# Nanobody variants against a Lactococcus lactis DUF3850 protein

The target is the DUF3850 domain-containing protein from Lactococcus lactis.

Target sequence: MKVHERTADVRVFEDVESGVMPFKACFNDCNYEVGDIIELKAYKADCYVRKDLNAYIGEVNPLNGGWLYCKKSKAETVRLKILKVIHYGKEQGAEDYVILEFEVLDK

Starting nanobody, numbered sequentially along its chain: EVQLVESGGGLVQPGGSLTLSCAASGFTFSIVLMAWYRQAPGKKRELVAFYFSNGFTFYMDSVKGRFTISRDNAKNSVYLQMNSLRAEDTAVYYCAAEDRVTKHFSWGQGTLVTVSS

In silico complex, binder last:
């Protein structure tokens, strides 16, 4: 079982966390296997972010939508278990691309 | 910062055509996976089409022969040509990208396509 660390912008992070998007197309250059874990961390403007648990008006930049910049160790994180790895177009080197189907694990 | 801006959505009649555009910035365009996803009201997001960096394309079965994804590296843009539109194509369409080096995944805010009489 491998753990793959990845980043996603906050819109993607929220959609994955909610289960709206239970799969993604991606490059197959990390040897993804069924049962592997994706540790997805939230990003905004090339910085790690976490959810602002204190939603006071005027203390949160409205453009950040309730997210605070933080160190990687504090970044909002969701873990995903890979359920399927679907290889596309093994001809023509397309084995470099897969669709991963995953489920959200409890935080 | 990676930015993806979708445009070209609107109201169209069944059988009509529409071209979606996605302007991309903040990465080296030749090394990213670009894709179109869509989400109909009350449904999960589904993959529509993707464009591999080697030029290979993929389409979901329901849009094969009607939709065409294309890429213009000089304009850092990807397009989705949608022909023979049907009511079931009504959705918010999202342009998405994965950077091959950083593995960062992004999508834009979406563009609404409504197909109705």
């Amino acid at each position: 079982m491998k753990v793959h660390e990845r980043t996603a912008d906050v819109r993607v992070f929220e959609d994955v966390e909610s289960g709206v998007m239970p799969f993604k197309a991606c490059f197959n250059d990390c040897n993804y296997e069924v049962g592997d874990i994706i540790e997805l961390k939230a990003y905004k403007a090339d910085c790690y972010v976490r959810k602002d648990l204190n939603a006071y008006i005027g203390e949160v930049n409205p453009l950040n939508g309730g997210w605070l910049y933080c160190k990687k160790s504090k970044a909002e994180t969701v873990r995903l278990k890979i359920l399927k790895v679907i290889h596309y177009g093994k001809e023509q080197g397309a084995e470099d691309y897969v669709i991963l189907e995953f489920e959200v694990l409890d935080k | 910062e990676v930015q993806l801006v979708e445009s070209g959505g609107g109201l169209v009649q069944p059988g009509g055509s529409l071209t979606l555009s996605c302007a991309a910035s903040g990465f080296t365009f030749s090394i990213v996976l670009m894709a179109w996803y869509r989400q109909a009201p009350g449904k999960k997001r589904e993959l529509v089409a993707f464009y591999f960096s080697n030029g290979f394309t993929f389409y979901m079965d329901s849009v094969k022969g009607r939709f065409t994804i294309s890429r213009d590296n000089a304009k850092n843009s990807v397009y989705l040509q949608m022909n023979s539109l049907r009511a079931e194509d009504t959705a918010v369409y999202y342009c998405a990208a994965e950077d091959r080096v950083t593995k960062h995944f992004s999508w834009g805010q979406g563009t609404l396509v409504t197909v109705s009489s």

Every effect described here rests on a structure prediction model's assessment of the interface, so structures and outcomes alike are computed rather than measured.

## Trial 1

Problem: What does the mutation N54I do in the binder's CDR2?

Solution: It is predicted to be neutral, and the starting design remains the baseline. Asn54 only grazes target Ala94 and Tyr97, and isoleucine finds no lasting contact, so its hydrophobic side chain probably has little to bury against.

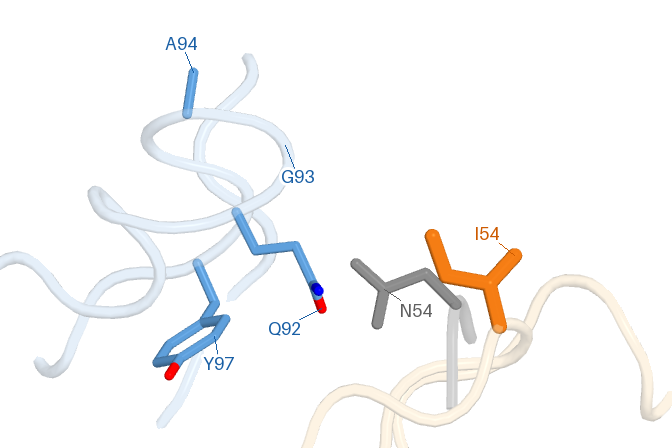
N54I near target Ala94 and Tyr97, with the old side chain gray, the new one orange and target residues blue. Each close-up shows one of several predicted models, with close polar atoms joined by dashes; the text counts only contacts that most of the models share.

## Trial 2

Problem: How do R100L and H104F, both in CDR3, fare?

Solution: The pair ranks worse and is dropped. In the baseline, Arg100 lies against target Phe27, while His104 hydrogen-bonds to target Thr7, which a phenylalanine side chain cannot do. The variant cannot be placed reliably, so its contacts are unknown.

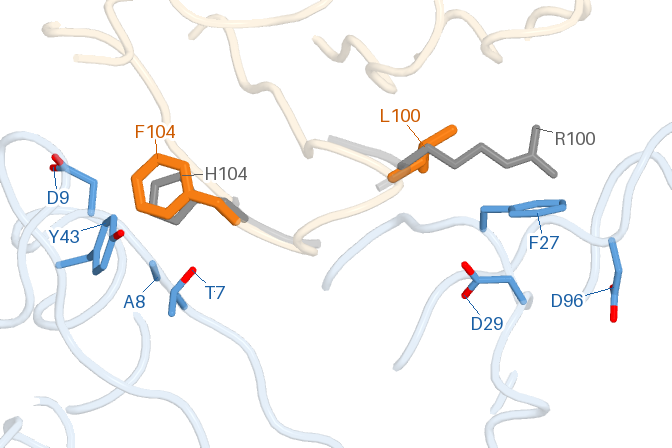
H104F and R100L with target Thr7, Asp9, Phe27 and Tyr43.

## Trial 3

Problem: What happens when F52A and F58G remove two rings from CDR2?

Solution: The ranking is about the same, and the baseline stays. Ala52 still touches target Tyr97, while Gly58 hardly reaches target Tyr88. New contacts elsewhere, including binder Phe50 with target Tyr97, may compensate.

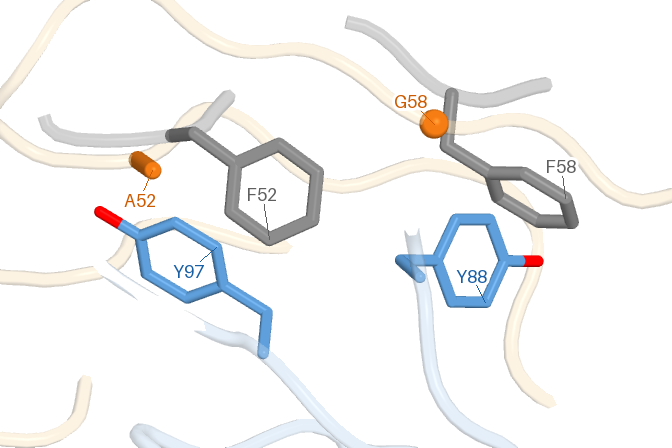
F52A and F58G beside target Tyr88 and Tyr97.

## Trial 4

Problem: What comes of adding hydroxyls through F52Y and F58Y in CDR2 and F105Y in CDR3?

Solution: The variant is predicted to bind more tightly and becomes the baseline. Tyr52 and Tyr58 keep their partners and add target Phe27 and Ile99, respectively. Tyr105 gives up target Val12 and Met21 but hydrogen-bonds to the backbone of target Ala25. Any of the three could account for the gain.

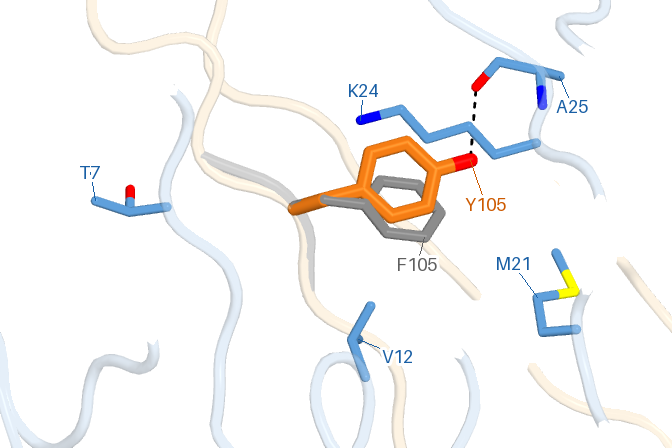
F105Y among target Thr7, Val12, Met21, Lys24 and Ala25.

## Trial 5

Problem: How does the binder respond to V32L in CDR1 with K103G and H104S in CDR3?

Solution: It ranks far worse, and the mutations are discarded. The baseline's Val32 touches target Phe27, its Lys103 forms a salt bridge with target Asp29, and its His104 hydrogen-bonds to target Thr7 and Asp9. No dependable binding arrangement emerges, possibly because CDR3 loses these polar anchors.

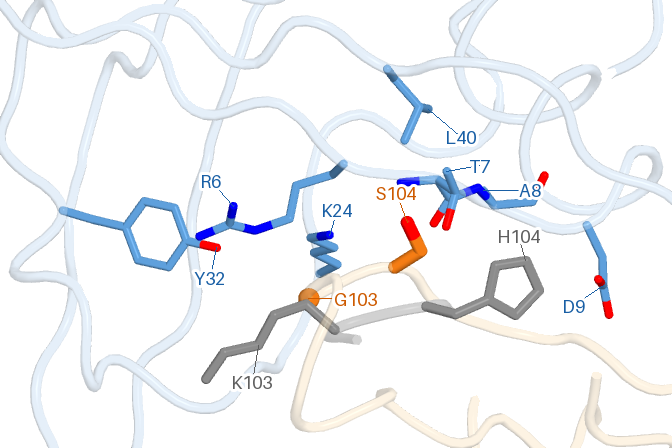
H104S and K103G overlaid on the baseline pose, near target Arg6, Thr7 and Asp9.

## Trial 6

Problem: What follows from F56Y in CDR2 with H104T and Y105W in CDR3?

Solution: The set is expected to reduce affinity and is not kept. Trp105 reaches a hydrophobic cluster that includes target Ile38, Leu40, Leu80 and Phe102. However, Thr104 loses target Asp9 and Tyr43, and Tyr56 loses target Tyr88, Gly89 and Tyr97. These losses may outweigh whatever the larger ring offers.

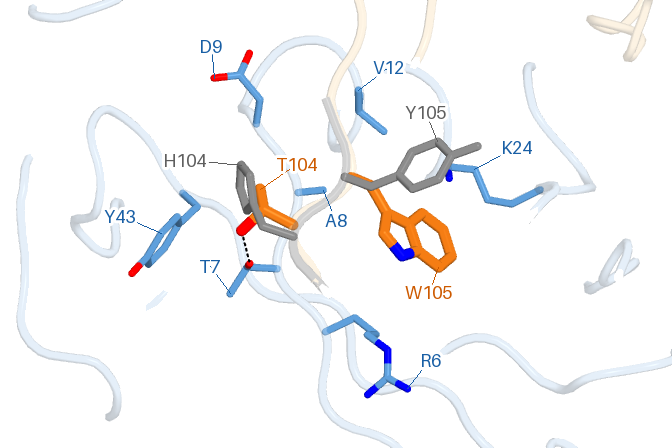
Y105W and H104T with target Thr7, Asp9, Val12 and Tyr43.

## Trial 7

Problem: What does Y52M do alone in CDR2?

Solution: It is predicted to boost binding and is carried forward. Met52 keeps target Tyr97 and trades target Phe27 for Tyr88 and Gly89, while binder Val32 and Leu33 also come to meet target Tyr97. A flexible side chain may let both loops settle around that ring.

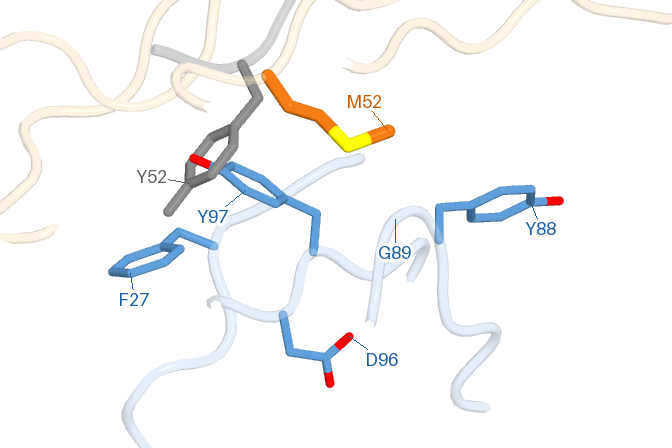
Y52M among target Phe27, Tyr88, Gly89 and Tyr97.

## Trial 8

Problem: How do M52Y and F56Y in CDR2 fare alongside E98Y in CDR3?

Solution: They are predicted to be strongly deleterious, so the baseline stands. M52Y undoes the previous gain, while binder Phe56 has no stable contact to lose. Binder Glu98 hydrogen-bonds to the backbone of target Phe27, where a ring may fit poorly. The modelled complex is too uncertain to separate these effects.

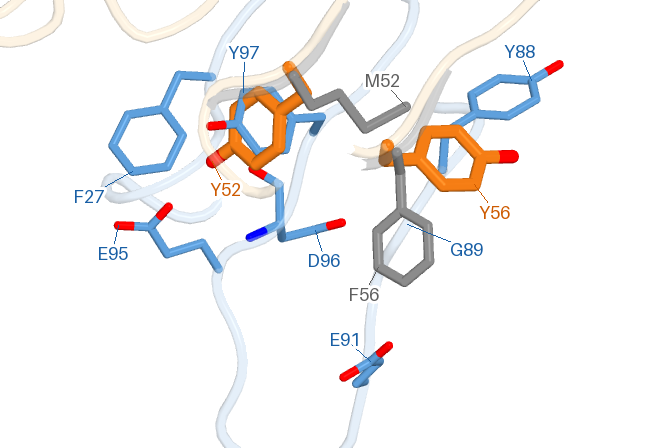
M52Y and F56Y overlaid on the baseline pose, near target Phe27, Tyr88 and Tyr97.

## Trial 9

Problem: What does a positive charge from S106K do in CDR3?

Solution: The variant is predicted to bind much more weakly and is set aside. Ser106 hydrogen-bonds to target Asp9, whereas lysine merely rests against it, forming no salt bridge despite the opposite charges. Binder Phe50 and Met52 also lose target Tyr88. The position seems suited to a short hydrogen-bond donor.

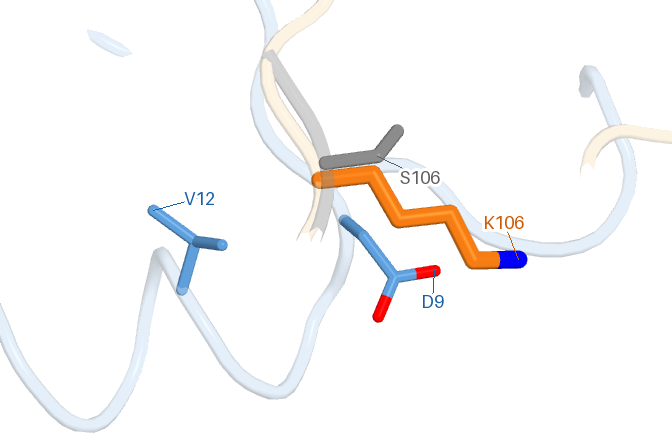
S106K beside target Asp9 and Val12.

## Trial 10

Problem: How does E98F in CDR3 compare with the baseline?

Solution: It ranks far worse, so Glu98 stays. The glutamate lies against target Cys26 and Phe27 and bonds to the latter's backbone. The variant has no trustworthy placement, plausibly because a bulky nonpolar ring cannot replace that hydrogen bond.

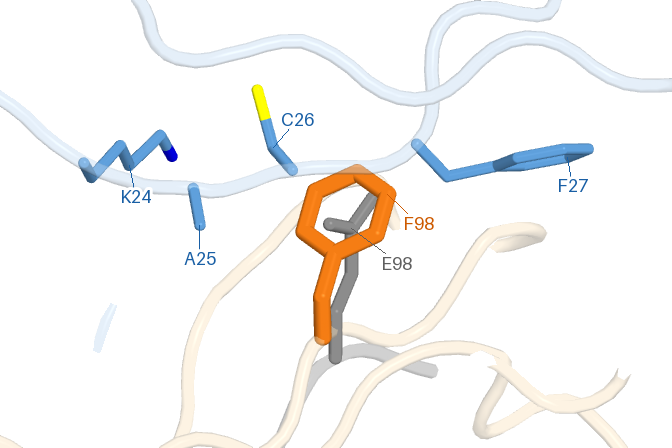
E98F overlaid on the baseline pose, by target Lys24, Cys26 and Phe27.

## Trial 11

Problem: What results from V32L in CDR1 with K103D and H104P in CDR3?

Solution: They are predicted to diminish binding sharply and are rejected. The new contacts cannot be read with confidence. Aspartate would presumably repel target Asp29, the partner of binder Lys103, and proline lacks histidine's means of bonding to target Thr7 and Asp9. Leucine's share is unknown.

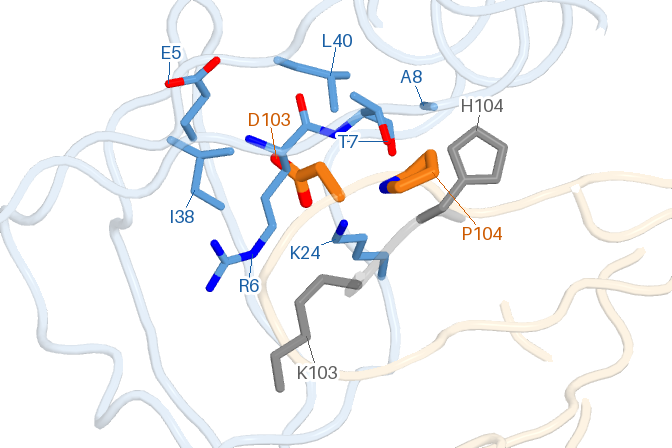
H104P and K103D overlaid on the baseline pose, near target Glu5, Arg6 and Thr7.

## Trial 12

Problem: What if V32L is paired with R100D in CDR3?

Solution: The pair is expected to reduce affinity greatly, leaving the baseline unchanged. Binder Val32 sits against target Phe27 and Tyr97, and binder Arg100 forms a salt bridge with target Glu95. Crowding by leucine or repulsion of aspartate could be responsible, but no reliable structure settles the matter.

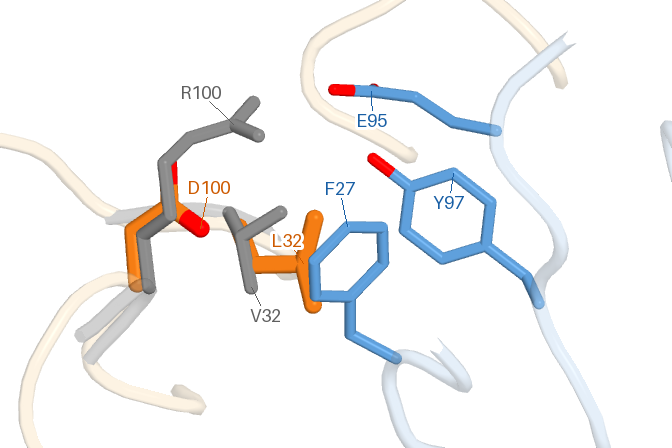
V32L and R100D overlaid on the baseline pose, with target Phe27, Glu95 and Tyr97.

## Trial 13

Problem: How does M52S in CDR2 combine with Y105W in CDR3?

Solution: The combination is predicted to be beneficial and becomes the baseline. Ser52 leaves target Tyr88 and Gly89 but hydrogen-bonds to target Tyr97. Trp105 keeps the backbone pairing with target Thr7 and Asp9, loses the bond to target Ala25, and reaches target Ile38, Leu40, Leu80 and Phe102. Burying the indole plausibly helps, which would point to the other mutations for the loss in trial 6, but Y105W is never tested alone.

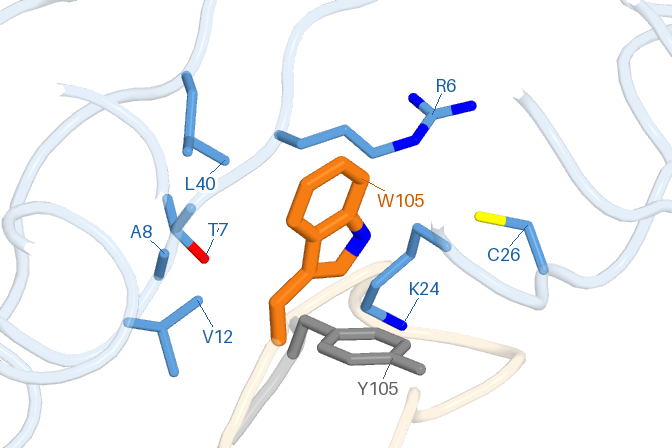
Y105W among target Arg6, Ala8, Val12, Lys24 and Leu40.

## Trial 14

Problem: What is the effect of S52Y in CDR2 with K103S in CDR3?

Solution: Much weaker binding is predicted, and neither is kept. Serine cannot reproduce the salt bridge from binder Lys103 to target Asp29, and tyrosine replaces the small partner of target Tyr97. The variant's placement is uncertain, but an earlier baseline accommodates Tyr52, so suspicion leans toward K103S.

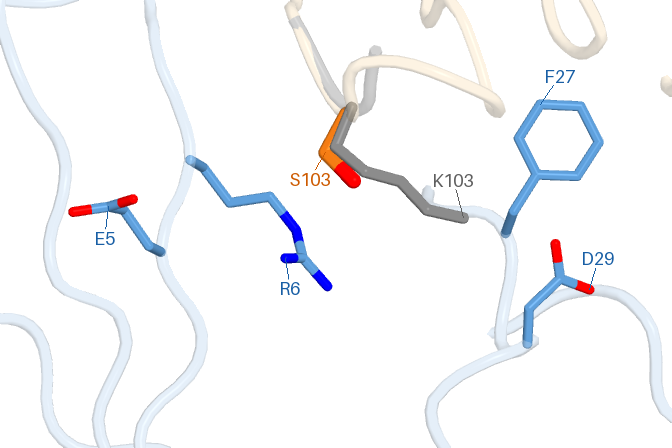
K103S overlaid on the baseline pose, near target Arg6, Phe27 and Asp29.

## Trial 15

Problem: What does H104S do by itself in CDR3?

Solution: It ranks worse, and His104 is retained. Serine still hydrogen-bonds to target Thr7 but loses target Ala8, Asp9 and Tyr43, and binder Ser106 also releases target Asp9. Histidine appears to supply both polar atoms and a ring broad enough to cover this patch.

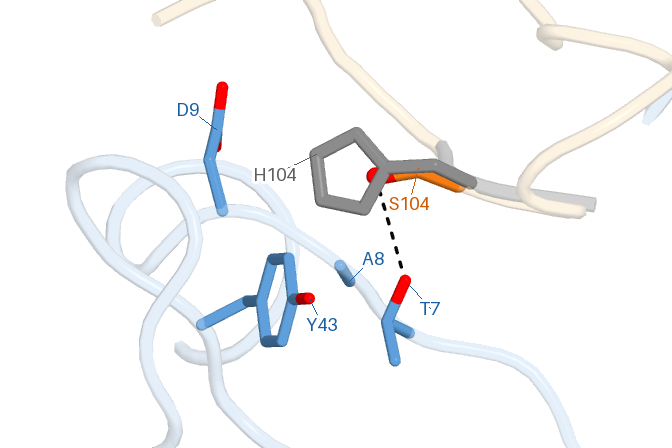
H104S with target Thr7, Ala8, Asp9 and Tyr43.

## Trial 16

Problem: How do F50Y and F56Y in CDR2 fare with E98D in CDR3?

Solution: Though chemically conservative, they rank far worse and are dropped. Tyr50 loses target Ala25 and Ile99, perhaps because a hydroxyl suits that nonpolar patch poorly. Tyr56 shifts from target Gly89 and Tyr97 toward Gln92. The shorter Asp98 keeps its bond to the backbone of target Phe27 but no longer nestles against that residue. Their separate effects are unresolved.

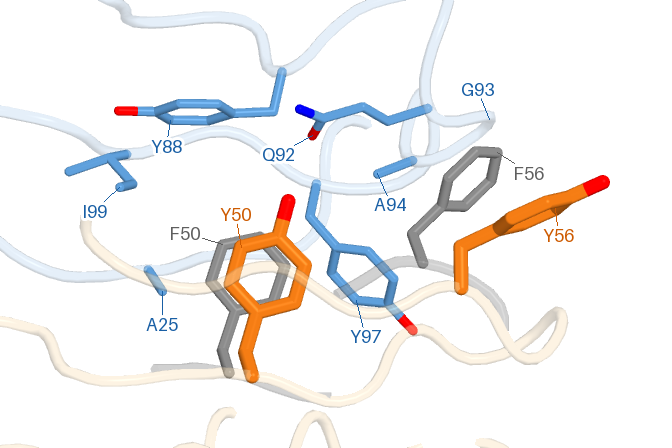
F56Y and F50Y with target Ala25, Gln92, Tyr97 and Ile99.

## What the predictions favor

The best design comes from trial 13. It differs from the start by F52S, F58Y and F105W and ranks far better, with a confidently modelled interface.

Final sequence: EVQLVESGGGLVQPGGSLTLSCAASGFTFSIVLMAWYRQAPGKKRELVAFYSSNGFTYYMDSVKGRFTISRDNAKNSVYLQMNSLRAEDTAVYYCAAEDRVTKHWSWGQGTLVTVSS

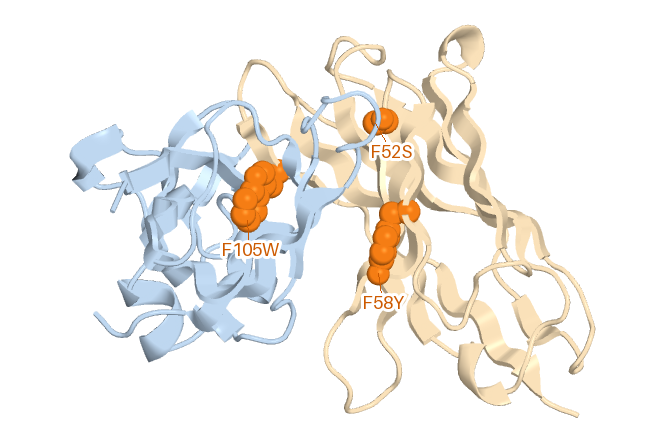
The final complex, with the target pale blue, the binder pale orange and side chains that differ from the start as orange spheres.

The predictions favor a CDR3 that pairs with the target strand from Thr7 to Asp9. In that loop they prefer a large aromatic at 105 reaching the hydrophobic cluster, flanked by histidine at 104 and a small hydrogen-bond donor at 106. Glutamate at 98 suits the backbone of target Phe27. Positive residues at binder positions 100 and 103 complement target Asp29, though that evidence comes from combined mutations.

Around target Tyr97 and Ile99, the best design uses the binder's hydrophobic or aromatic Leu33, Phe50, Phe56 and Tyr58, while position 52 needs no ring. Framework Tyr37, Arg45 and Trp107 also carry the modelled interface but are untested.

The predictions argue against phenylalanine at binder position 98, serine at 104 and lysine at 106, each of which ranks worse alone. More tentatively, they disfavor removing the positive charges at 100 and 103, leucine at 32, and tyrosine at 50 or 56.